# Side-chain replacements in a minibinder against a staphylococcal DUF1659 protein

Our target was a DUF1659 domain-containing protein from Staphylococcus.

Target sequence: MNTKQVALILTQNIITPEGKTSKSTRKINQLNPDATNDDLRRFATIIETLTGEHYDQVEVVKTSIISM

Starting minibinder sequence: MSKKERFAELAKEVFKNGLSEKAISEFAEEVRKEFGVSKSEGRRIVRLVLKALRFMKIFEPDWVYEKLVFLYKRVKANQ

In silico complex, binder last:
């Protein structure tokens, strides 16, 4: 398996002024392809600090080359 | 070279030099000059941005600068 790209999708649930739940996402591309899940959890925590946001869901997107 | 590109290059030099205190101080000094923060605030801002960058493959100048601006504004709001 040869991973070419790793990205995170960070989702926060936002309560609107009307009291309803809305979802907002942030995608961060070009992460190190060797990053472990623990690395990505720590990274998401750092992004919370850098944005002031709280993330309810963290998704990993990996793109790999498939040999033909 | 734009100031955004300069900051991205300063960050690259930190990792190239093994997170040396000299390289961190050079980066922090440029942040202090650009944003008018204290020496300790500049180092704090730089260290937090570097924490995120160690997980990133590419140091996009616009992204790096945006995070520096966000942190500078947070420092300013706490004064």
């Amino acid at each position: 398996m040869n991973t070419k790209q790793v990205a995170l999708i960070l989702t926060q649930n936002i309560i609107t002024p009307e009291g309803k739940t809305s979802k907002s996402t942030r995608k961060i591309n070009q992460l190190n392809p060797d990053a472990t899940n623990d690395d990505l959890r720590r990274f998401a925590t750092i992004i919370e600090t850098l944005t002031g946001e709280h993330y309810d869901q963290v998704e990993v997107v990996k793109t790999s080359i498939i040999s033909m | 070279m734009s100031k955004k590109e300069r900051f991205a290059e300063l960050a690259k030099e930190v990792f190239k030099n093994g997170l040396s205190e000299k390289a961190i101080s050079e980066f922090a000094e440029e942040v202090r000059k650009e944003f008018g923060v204290s020496k300790s605030e500049g180092r704090r801002i730089v260290r937090l941005v570097l924490k995120a960058l160690r997980f990133m493959k590419i140091f996009e100048p616009d992204w790096v600068y945006e995070k520096l601006v966000f942190l500078y504004k947070r420092v300013k709001a706490n004064q």

Computation, not measurement, supplied every structure and decided whether each replacement strengthened binding, weakened it or left it alone.

## 1. Met56Phe

We began in a binder loop with Met56Phe, and the predicted effect was negative. Methionine had rested against the target's Phe43, whereas with phenylalanine the binder could not be placed reliably. Both are hydrophobic, so perhaps a flexible chain fitted where a rigid ring could not.

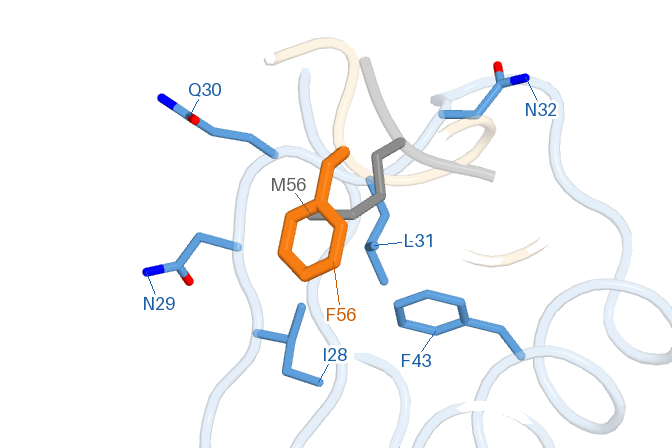
Met56Phe, with the old side chain in gray, the new in orange, and target residues including Leu31 and Phe43 in blue. Dashes in these pictures mark polar contacts in a single prediction; the description keeps to bonds found in a majority of the models.

## 2. Trp63Ala

Trp63Ala, in the binder's fourth helix, made the design far less likely to bind, by the model. Tryptophan had lain against the target's Ile47, and with alanine no dependable arrangement of the complex emerged. A methyl group probably left too much of that hydrophobic surface uncovered.

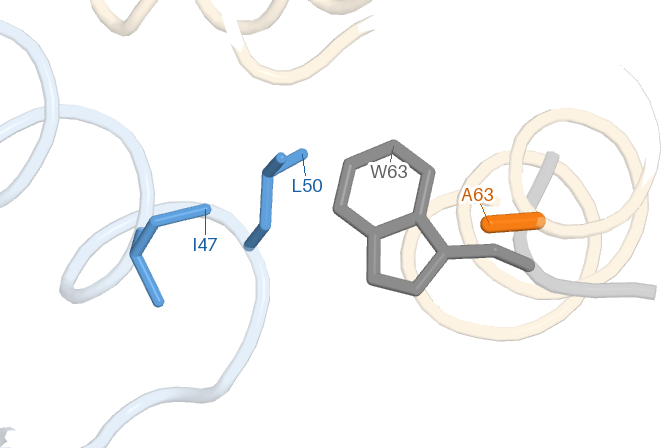
Trp63Ala, laid onto the earlier design's pose, beside target Ile47 and Leu50.

## 3. Met56Thr

Back in the loop, Met56Thr was computed to be strongly unfavorable. Methionine's contact with target Phe43 gave way to an uncertain binding position. Threonine is short, polar and branched near the backbone, which may have kept it from reaching that ring.

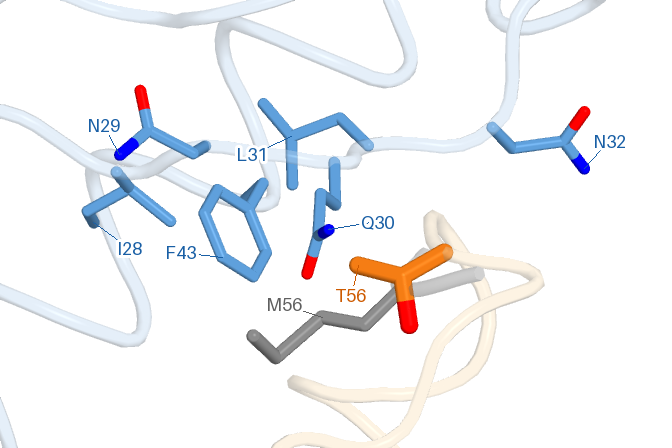
Met56Thr, with target Phe43 and the stretch from Ile28 to Asn32.

## 4. Leu71Ile

With Leu71Ile, in the fourth helix, the modelled interaction got weaker, and the starting sequence remained the best design so far. Leucine had touched the target's Leu50; its isomer left the binder's placement in doubt. Isoleucine branches at the beta carbon, a shape that plausibly suited this helix less well.

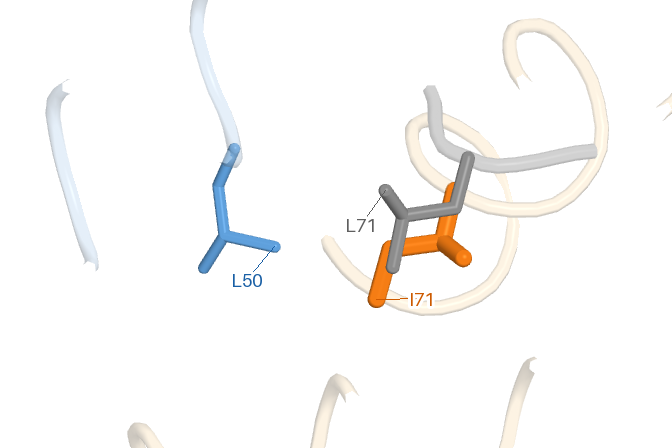
Leu71Ile next to the target's Leu50.

## 5. Lys67Leu

Lys67Leu, a turn earlier in that helix, had a positive predicted effect and was carried forward. Lysine had leaned on target Leu50 while holding its positive charge near target Arg26. Leucine only grazed target Ile47 and Leu50, so relief from repulsion seemed a likelier explanation than added packing.

Elsewhere, binder Phe55 and Ile58 gained backbone hydrogen bonds with target Asn32 and Gln30, respectively. Binder Lys57 met target Pro33, while binder Phe70 lost touch with target Leu50.

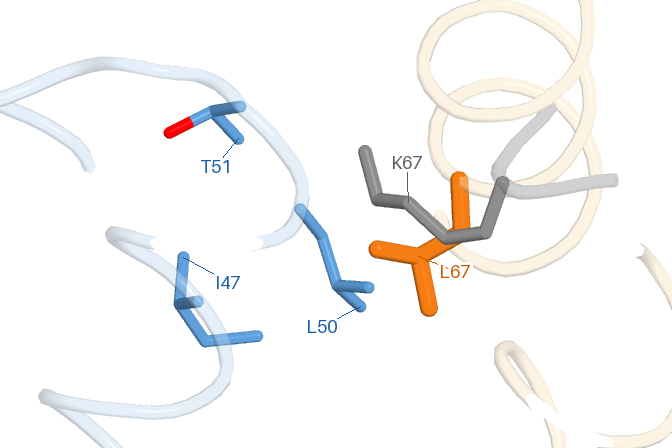
Lys67Leu among target Ile47, Leu50 and Thr51.

## 6. Trp63Phe

The design adding Trp63Phe was expected to be a stronger binder and became the best design so far. With Leu67 in the binder, tryptophan had contacted target Arg26, Ile28 and Ile47. Phenylalanine kept only Ile28, and the backbone hydrogen bond between binder Ile58 and target Gln30 disappeared. Those losses did not explain the gain, though a smaller aromatic ring may have fitted more easily.

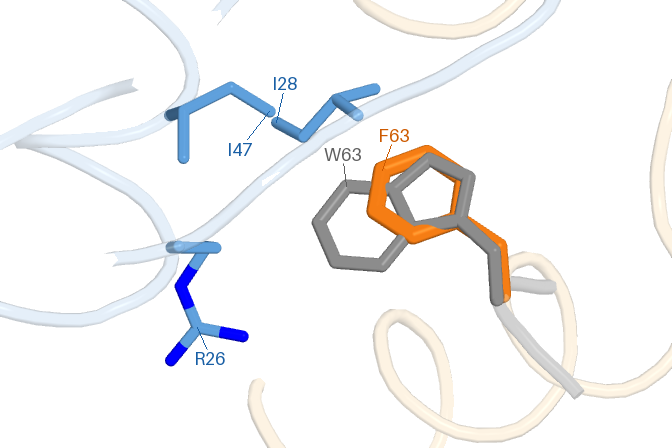
Trp63Phe, shown with target Arg26, Ile28 and Ile47.

## 7. Phe63Ile

At the same position, Phe63Ile made the modelled interaction much weaker. Phenylalanine had sat against target Ile28, but isoleucine yielded no trustworthy pose. Taken with the alanine result, this suggested that the site needed a broad aromatic face as well as hydrophobicity.

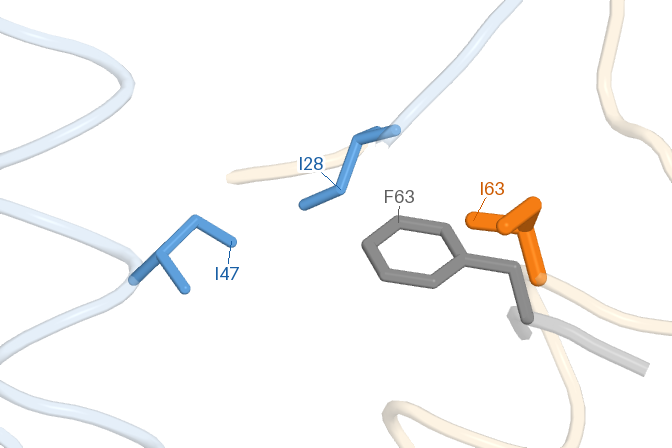
Phe63Ile near the target's Ile28 and Ile47.

## 8. Phe55Asp

For Phe55Asp, at the end of the binder's third helix, the predicted effect was strongly negative. Phenylalanine had nestled among target Asp39, Arg42, Phe43 and Ile46, with backbone hydrogen bonding to target Asn32. With aspartate, the model could not settle on a complex. The replacement presumably removed the packing and brought a negative charge toward Asp39.

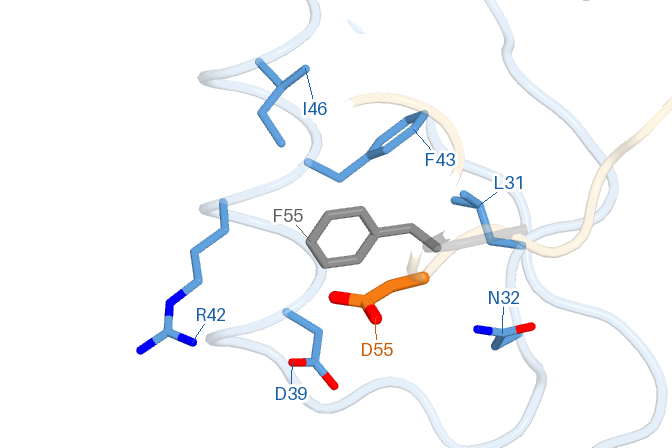
Phe55Asp, superimposed on the earlier design's pose, with target residues including Asp39, Phe43 and Ile46.

## 9. Met56Ile

By the model, the loop replacement Met56Ile left the design far less likely to bind. Methionine had still been touching target Phe43, and isoleucine made the docking uncertain. Because isoleucine is also hydrophobic, the likely lesson matched that of phenylalanine and threonine: this spot preferred a long, unbranched chain.

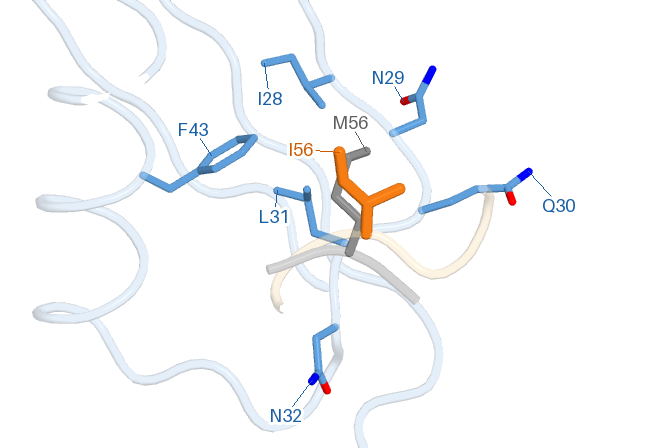
Met56Ile, with target Ile28 through Asn32 and Phe43.

## 10. Phe55Leu

Phe55Leu was computed to be highly unfavorable. Leucine kept the backbone-to-backbone hydrogen bond with target Asn32 and still met target Asp39 and Phe43. It lost the further bond to Asn32, along with the ring's contacts with target Arg42 and Ile46. Apparently a smaller hydrophobic group filled this site only partly.

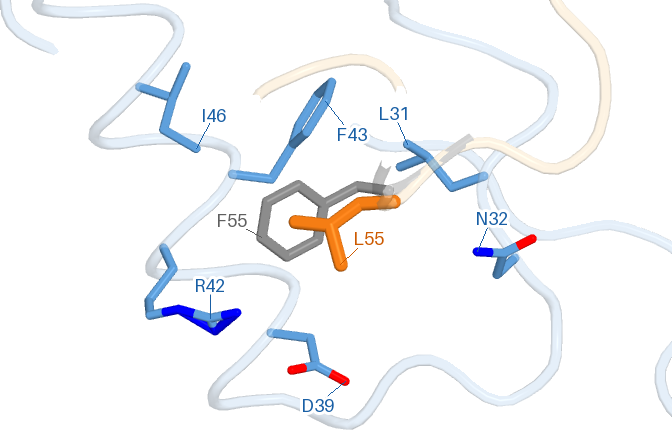
Phe55Leu amid target Asn32, Asp39, Arg42, Phe43 and Ile46.

## 11. Leu48Phe

Leu48Phe, earlier in the third helix, left the modelled interaction essentially unchanged and was not kept. Either side chain merely brushed target Leu50, so the extra bulk probably had little to gain or disturb.

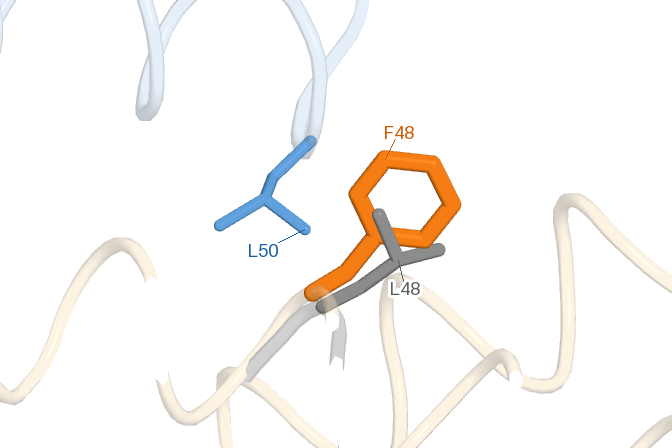
Leu48Phe alongside target Leu50.

## 12. Phe55Lys

With Phe55Lys, the design was expected to be a much weaker binder. The ring's contacts with the target helix, from Asp39 to Ile46, gave way to an unreliable pose. Lysine might in principle have paired with Asp39, but its charge was probably ill suited to the neighboring Arg42 and the hydrophobic Phe43 and Ile46.

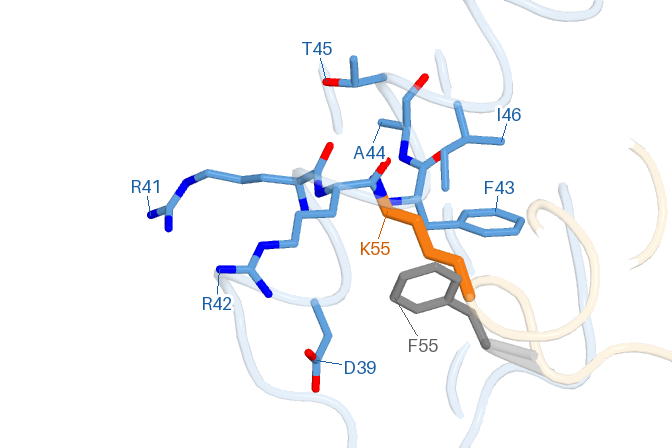
Phe55Lys, placed on the earlier design's pose, with target residues including Asp39, Arg42, Phe43 and Ile46.

## 13. Glu60His

Glu60His, in the binder loop, had a large negative predicted effect. Glutamate and histidine both lay against target Gln30, although binder Phe55 lost its contact with target Arg42. So modest a change hardly accounted for the result. Losing the negative charge may have mattered, but the contacts did not show how.

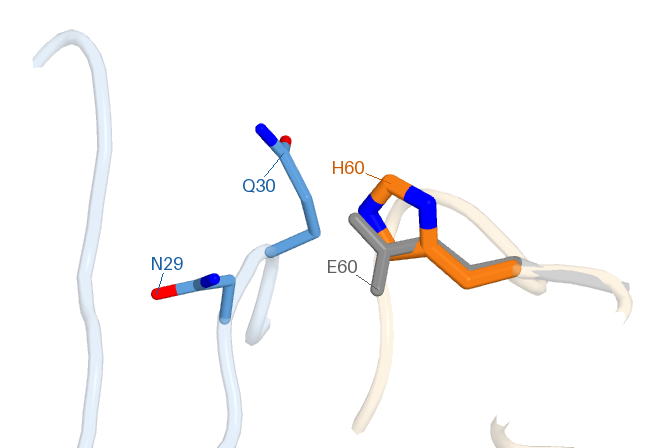
Glu60His beside target Asn29 and Gln30.

## 14. Leu71Ala

Leu71Ala, in the fourth helix, was computed to be favorable and joined Lys67Leu and Trp63Phe in the best design so far. Leucine had pressed against target Leu50; alanine scarcely reached it, but binder Phe70 regained contact there. A small, helix-friendly residue may have let that ring settle in, which the bulky, beta-branched isoleucine would not have encouraged.

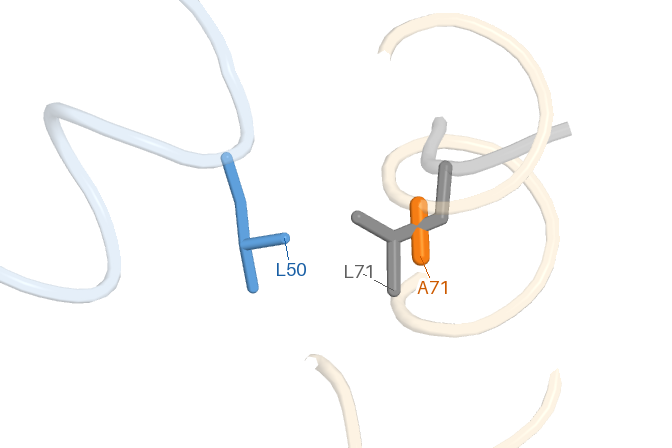
Leu71Ala and the target's Leu50.

## 15. Phe55Lys

When Phe55Lys was made in the binder carrying Ala71, the modelled interaction got far weaker. Phenylalanine had retained its hydrogen bonding to target Asn32 and its seat among target Asp39, Arg42, Phe43 and Ile46. Lysine again gave no credible complex, supporting the inference that this site called for an aromatic ring.

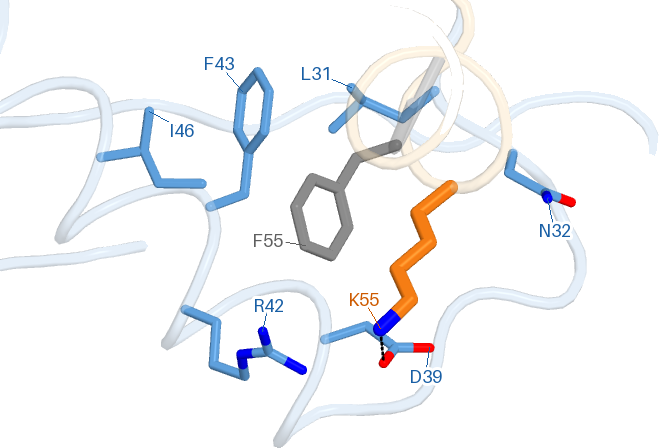
Phe55Lys, with target Leu31, Asn32, Asp39, Arg42, Phe43 and Ile46.

## 16. Phe63Ile

Phe63Ile, also in the Ala71 binder, made the design less likely to bind, by the model. Phenylalanine had touched target Ile28, whereas isoleucine held no consistent contact with the target. The penalty was milder than before, but the shorter side chain still seemed unable to stand in for the ring.

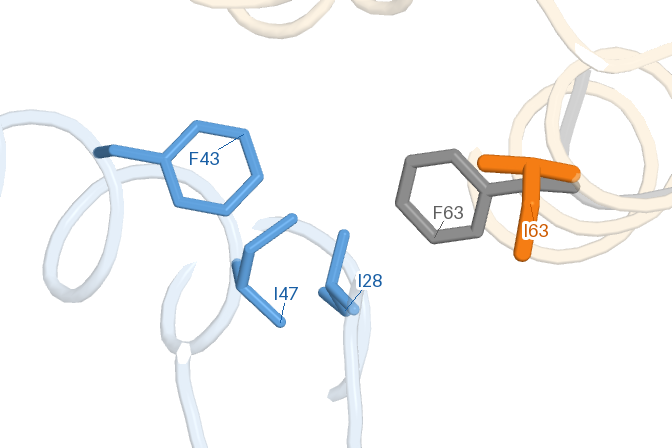
Phe63Ile, with target Ile28, Phe43 and Ile47.

## What the predictions favored

The best design overall combined Trp63Phe, Lys67Leu and Leu71Ala. It was expected to be a far stronger binder than the start, and its interface was modelled with confidence.

Final sequence: MSKKERFAELAKEVFKNGLSEKAISEFAEEVRKEFGVSKSEGRRIVRLVLKALRFMKIFEPDFVYELLVFAYKRVKANQ

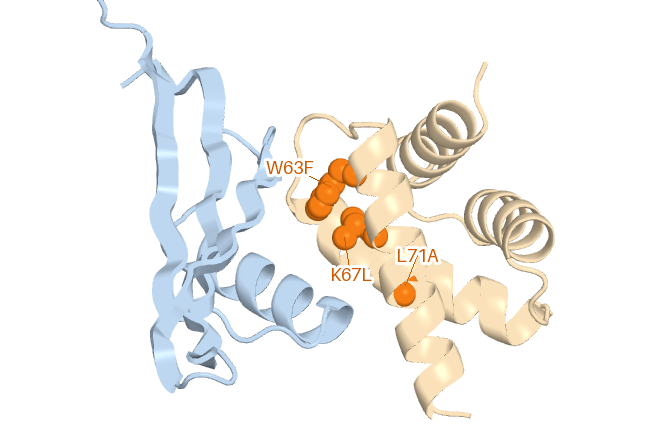
The final complex, with the target in pale blue, the binder in pale orange, and side chains that differ from the start as orange spheres.

So what did this target want? The predictions favored phenylalanine at binder position 55, against the target helix around Phe43 and Ile46, and flexible methionine at 56, against target Leu31 and Phe43. Around them, binder Arg54, Phe55 and Lys57 made backbone hydrogen bonds with the target loop bearing Gln30 and Asn32. At binder position 60, beside Gln30, glutamate was much preferred to histidine.

Along the binder's fourth helix, the predictions favored a compact aromatic ring at 63 facing target Ile28, uncharged leucine at 67 and small alanine at 71. Binder Phe70 and Arg74 covered the target surface around Leu50, and binder Glu66 formed a salt bridge with target Arg26, although those binder positions were never varied. Position 48 accepted leucine or phenylalanine.

The choices to avoid, by the model, were charged or smaller side chains at 55, nonaromatic ones at 63, a ring at 56, beta branching at 56 or 71, and a positive charge near the target's Arg26.